# Mutating a minibinder against a rosid AMP-binding enzyme domain

The target is an AMP-binding enzyme C-terminal domain-containing protein from rosids.

Target sequence: MQVPPAELEHLLHTNPEIDDVAVVPYPDEEAGQIPMAFVVRKPGSNITAAQVMEFVAEQVSPYKKIRRVSFINSIPKSPSGKILRRELVAYALSNGSSKL

Starting minibinder: SKEALARKLIETAQQLFPLAGSPDIKGLTANFVMMIRRRFGRAYKAGDLKRAERYLRILENLLAIMEQLKAEDEADAANQ

All structures and outcomes here are computed, with each verdict resting on how a predicted interface scores rather than on an experiment.

## The target's C-terminal helix and nearby residues

Step 1 combines I25R, T29L and L62F in the binder and ranks far below the starting design, our baseline. I25 rests against target E87 and A90. Arginine forms a salt bridge with E87, but leaves A90 and brings its positive charge near target R86, a plausible source of repulsion. L29 loses threonine's marginal touch on A90, while F62 keeps leucine's partners, target P27 and L93, and adds V89. The blame can't be assigned to one mutation.

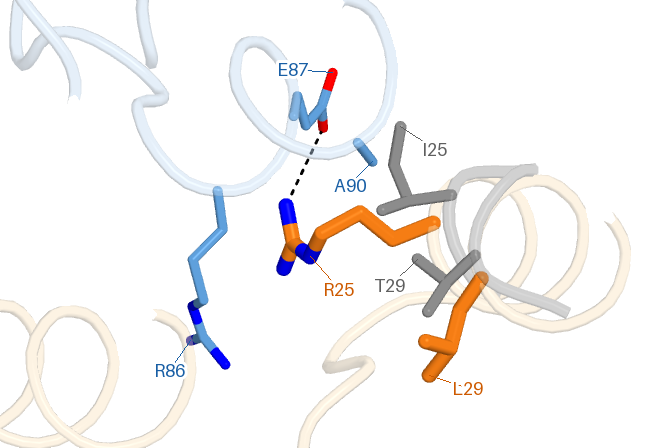
I25R and T29L near target R86, E87 and A90, with old side chains in gray, new ones in orange and target residues in blue. Each close-up shows one of several predicted models, with close polar atoms joined by dashes; the text follows the consensus of the predictions, so the two can differ.

Step 2, M35Q, ranks about level with the baseline, so methionine stays. It lies against target S97, whereas glutamine finds no lasting partner. That contact apparently contributes little.

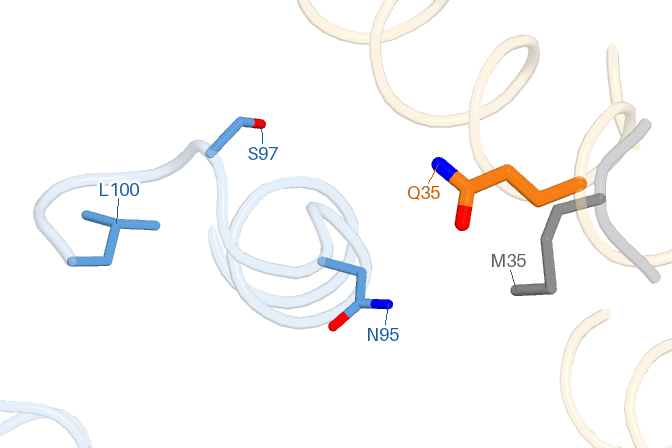
M35Q beside target N95, S97 and L100.

With D73F in step 3, the ranking again hardly moves, and the baseline is kept. Aspartate forms salt bridges with target K82 and R86, while phenylalanine simply leans on K82. Packing against lysine's hydrocarbon stretch may make up for the lost charge pairing.

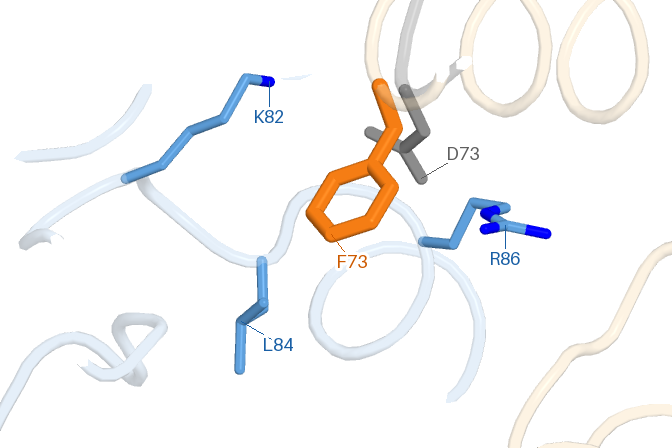
D73F with target K82, L84 and R86.

Step 4 makes F32L, R39Q and R54K, and is predicted to bind worse. Binder F32 spans target L93 and L100, but leucine reaches only L93. R39 lies against L100 and hydrogen-bonds to its backbone, and the shorter glutamine does neither. K54 still touches target E29, without arginine's salt bridge. Losing hold of the target's terminal residue is a reasonable suspect, though the mutations aren't separated.

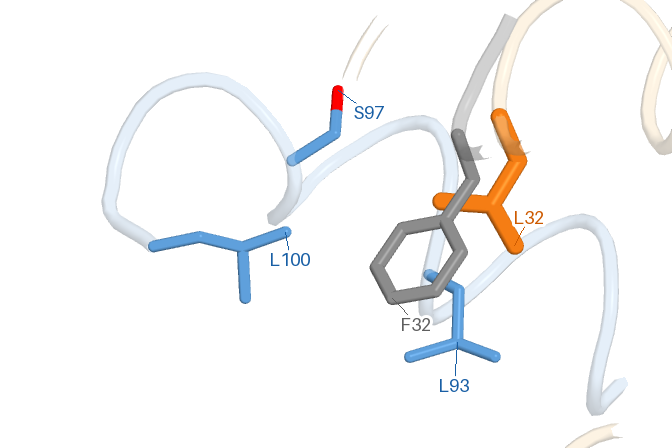
F32L next to target L93, S97 and L100.

## The strand around target P27 and its surroundings

Step 5 is I65L alone, and it ranks worse. On binder helix 3, I65 nestles against target P25, Y26, P27 and Q33. Leucine keeps only P25 and picks up V89. Binder L62 also slips off P27, and D73 and D76 lose their salt bridges to target K82. Since the two side chains are isomers, shape is the likely issue: isoleucine branches closer to the backbone, which seems to suit this surface.

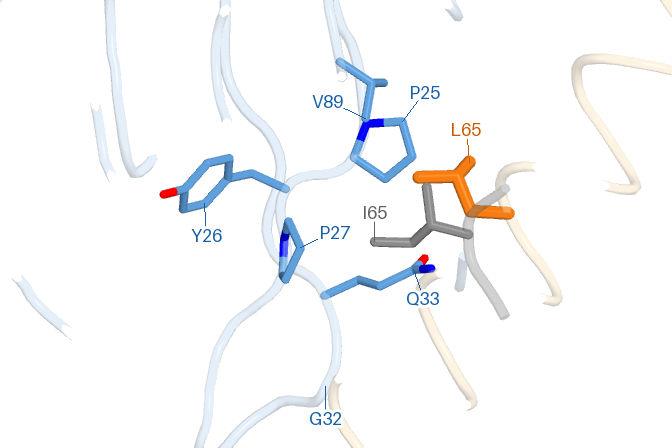
I65L among target P25, Y26, P27, G32, Q33 and V89.

G21Q, I65S and D73E, in step 6, leave the design less likely to bind, by the model. Serine replaces isoleucine's broad packing with a hydrogen bond to target Q33. E73 engages target R86 but no longer K82, and loop residue Q21 loses glycine's faint contact with R86. The whole binder shifts, gaining interactions at target P27 and E29 while I25 leaves target E87 and A90. Removing a hydrophobic anchor could explain that movement, but this step doesn't isolate it.

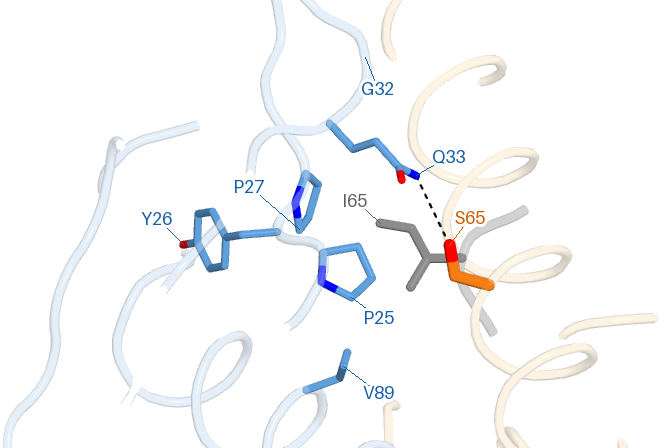
I65S with target P25, Y26, P27, G32, Q33 and V89.

Step 7 tries F32M, R39Q and R57K, which together rank worse. Methionine touches target A90 and L93 instead of L93 and L100, and Q39 again has no stable partner. K57 only grazes target E29, where arginine makes a salt bridge. As in step 4, the binder gives up both its L100 contacts and a charge pair with E29, so either loss could matter.

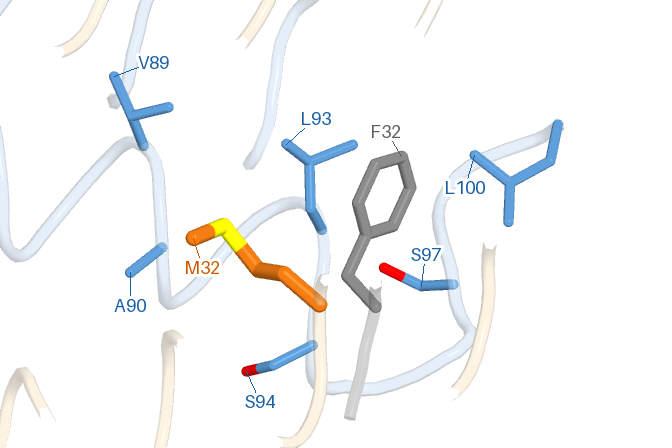
F32M near target V89, A90, L93, S94, S97 and L100.

Predicted binding is far worse in step 8, which pairs R57P with I65L. The model can't place the binder reliably, so there are no new contacts to interpret. I65L is already unfavorable alone. R57P also removes a side chain that pairs with target E29, and proline, lacking a backbone NH, may distort helix 3.

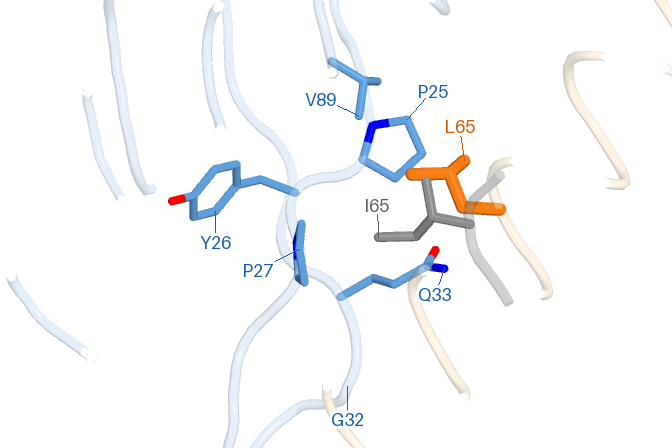
The I65L site with target P25, Y26, P27, G32, Q33 and V89.

## Around target K82 and R86

Step 9, D73N, ranks below the baseline. A hydrogen bond to target K82 replaces aspartate's salt bridges to K82 and R86. Lost charge can't be the whole story, because uncharged phenylalanine is tolerated here. Perhaps asparagine offers neither the charge pairing nor enough packing to compensate.

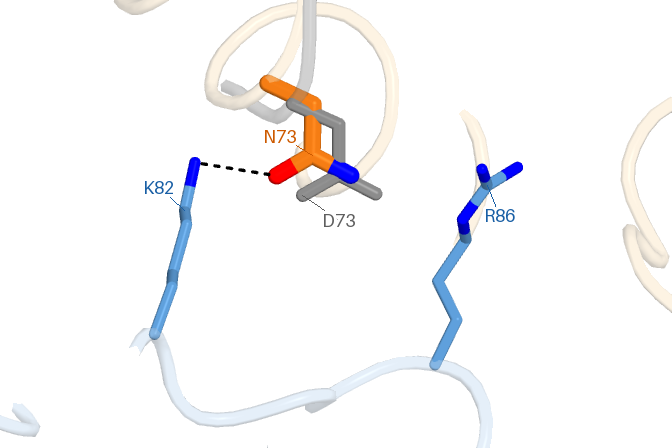
D73N beside target K82 and R86.

In step 10, L69E alone makes the design far less likely to bind, by the model. Glutamate lies against target R85 and R86 just as leucine does, but forms no salt bridge. Arginines have nonpolar stems as well as charged tips, and leucine probably covers those stems. Tucking a carboxylate there would cost it water without supplying a partner.

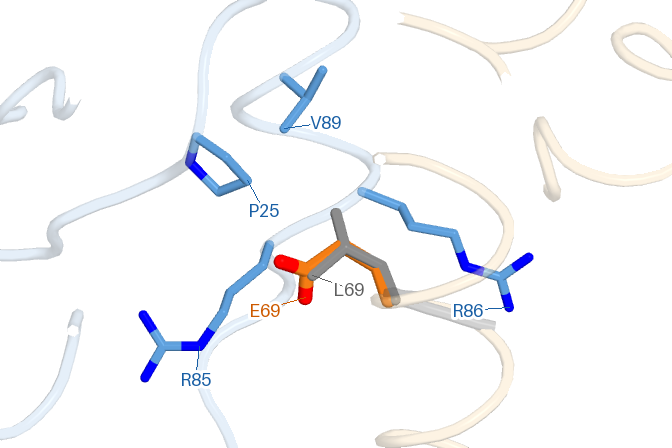
L69E with target P25, R85, R86 and V89.

Step 11 brings I36L, I65T and K70E, and it ranks worse. Binder position 36 only brushes target L100, before and after. E70 turns lysine's packing on target R86 into a salt bridge, which looks helpful, but T65 retains only target P25 from isoleucine's contacts. Threonine branches like isoleucine yet is smaller and polar, so the lost packing may outweigh the new charge pair.

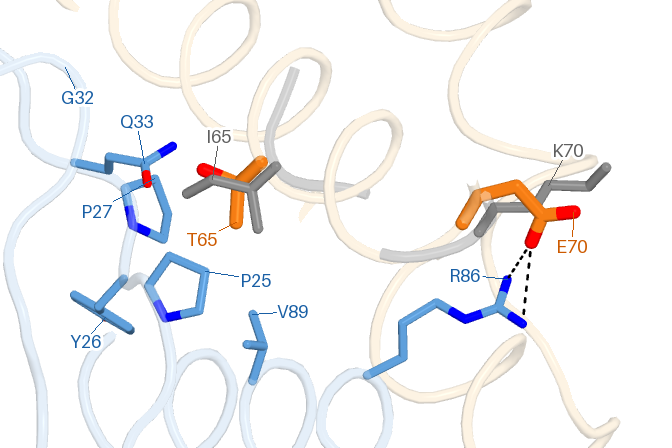
I65T and K70E with target P25, Y26, P27, G32, Q33, R86 and V89.

## The loop at target E29

Step 12 combines R54Y, N61S and Q68M with essentially no change in rank, so the baseline stands. Y54 touches target E29 without arginine's salt bridge, and M68 drops glutamine's hydrogen bonds to target Q2 and Q33. S61 preserves asparagine's packing on target P27 and G32 and its hydrogen bond to the D28 backbone, adding another to the G32 backbone. Either the lost interactions matter little or the gains offset them.

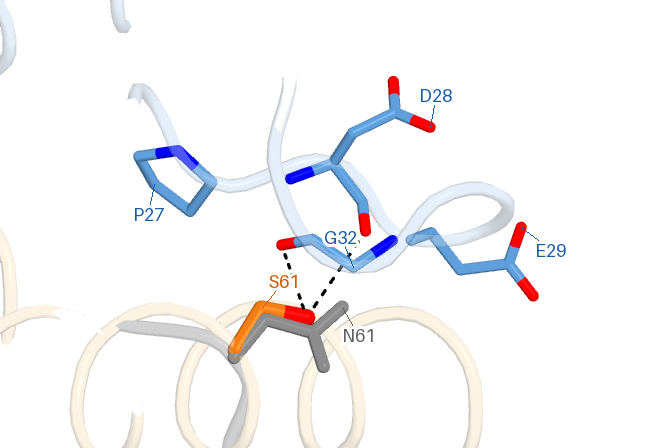
N61S against target P27, D28, E29 and G32.

## Binder helix 2 and the target's C-terminal end

I36W, step 13, is predicted to bind worse. Tryptophan packs against target L100, which isoleucine scarcely reaches, but binder R39 loses its hydrogen bond to the L100 backbone. The bulky ring may displace an interaction worth more than the one it adds.

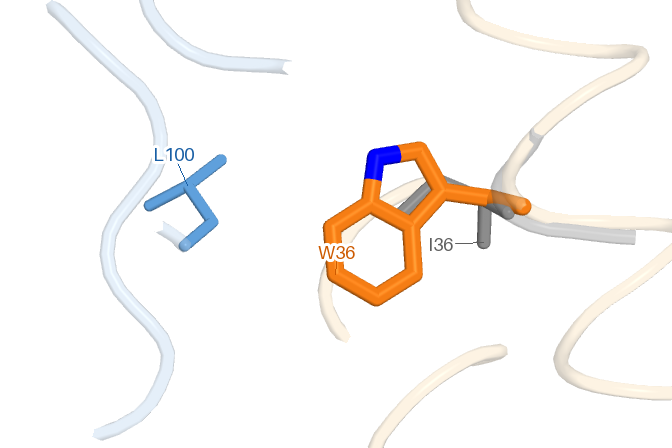
I36W next to target L100.

Step 14 introduces L28K and A64P, ranks better and becomes the baseline. K28 sits on target A90 as leucine does, presumably using its hydrocarbon stem, and neither residue at binder position 64 has a steady target contact. The gains appear elsewhere, with I25 meeting target R86 and L69 meeting target V89. The helices may be seated a little differently, but neither mutation can be credited alone.

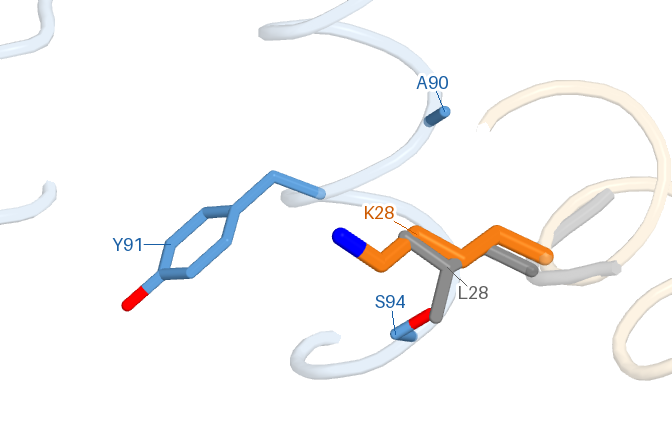
L28K with target A90, Y91 and S94.

Adding T29V in step 15 improves predicted binding again, and it is carried forward. Threonine has no consistent contact in this baseline, and valine only skims target L93. However, binder K28 now reaches target Y91 and I58 meets target E29. Replacing a hydroxyl with a methyl may help helix 2 settle, an indirect effect that the contacts can't confirm.

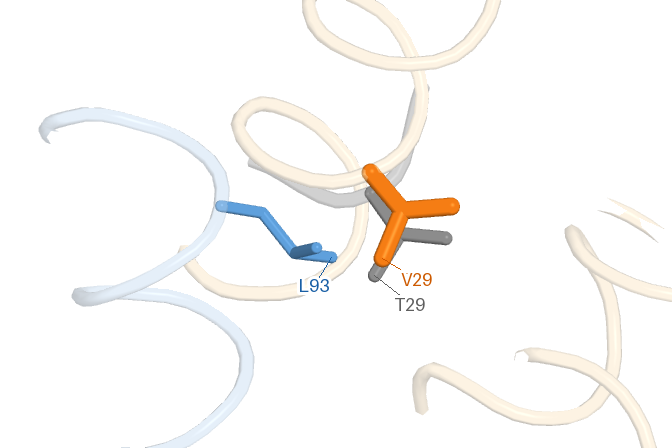
T29V near target L93.

Step 16, with I10L, M35A and Q68R, also ranks better, and all three join the baseline. Binder position 10, in helix 1, stays off the interface, and R68 only grazes target Q2, P25 and Q33, much as glutamine grazes Q2. Alanine gives up most of methionine's contact with target S97 and L100. Binder F32 now packs on S97 and I36 on L100, although R39 loses a hydrogen bond to the S97 backbone. Trimming position 35 might let its neighbors approach, but the other mutations could contribute.

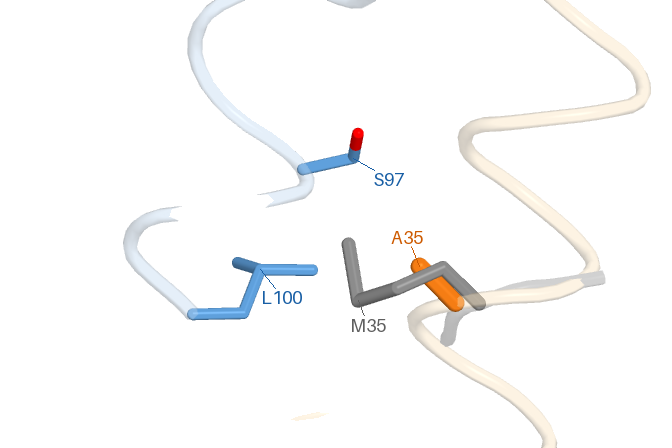
M35A beside target S97 and L100.

## Binder helix 3 against target P27

Step 17 makes R54H and L62E, and ranks far worse, with no trustworthy binding arrangement predicted. In the baseline, R54 touches target E29 and L62 sits between target P27 and L93. Since position 54 accepts tyrosine in step 12, the likelier culprit is the charge placed between those nonpolar residues, though it isn't tested alone.

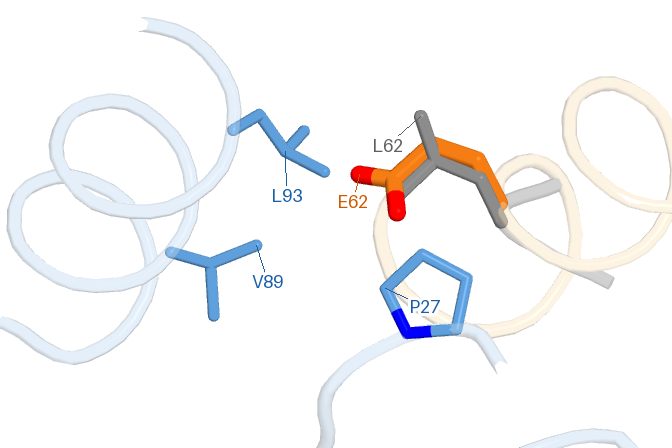
The L62E site with target P27, V89 and L93.

Step 18 repeats I65L on the current baseline, where it is predicted to bind far worse. Isoleucine contacts target P25, Y26, P27, Q33 and V89, and leucine holds only P25 and V89. Binder A20 also loses its backbone hydrogen bond to target R86. This echoes step 5 and supports a specific shape requirement.

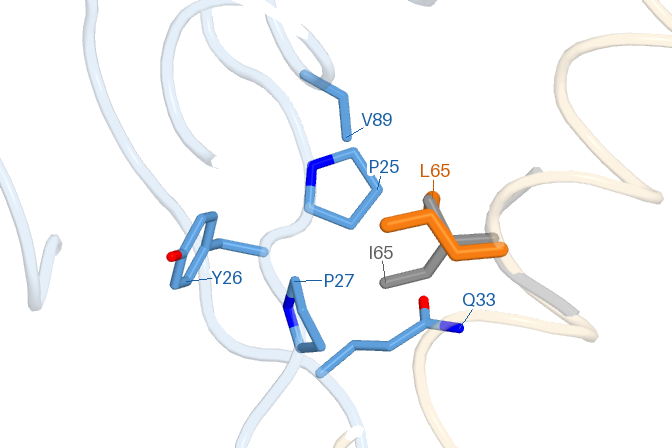
I65L among target P25, Y26, P27, Q33 and V89.

## The whole interface

The best design is the one from step 16, carrying I10L, L28K, T29V, M35A, A64P and Q68R. It ranks far above the start, and its interface is predicted with confidence.

Final sequence: SKEALARKLLETAQQLFPLAGSPDIKGKVANFVMAIRRRFGRAYKAGDLKRAERYLRILENLLPIMERLKAEDEADAANQ

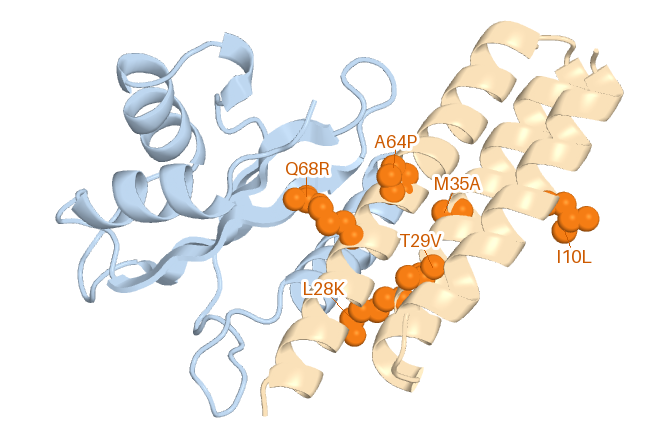
The final complex, with the target in pale blue, the binder in pale orange and side chains that differ from the start as orange spheres.

The predictions favor a nonpolar center on binder helix 3. The clearest evidence is for isoleucine at 65, fitted to the target's P25–P27 stretch, and leucine at 69, against target R85, R86 and V89. Less directly, they support a hydrophobic residue at 62, between target P27 and L93.

On binder helix 2, they favor keeping I25 against target R86, E87 and A90, with F32 and R39 holding the target's C-terminal end, though these are only mutated in combinations. Valine is preferred to threonine at 29, and the best design has lysine at 28 and a small residue at 35. Binder positions 54, 61 and 68 look more permissive, and 73 accepts aspartate or phenylalanine better than asparagine.

By the model, the things to avoid are reshaping or shrinking binder I65, putting an acid at 69 or probably 62, and crowding target L100 with tryptophan at 36. Near this target's arginines, preserving nonpolar packing appears more valuable than adding an opposite charge.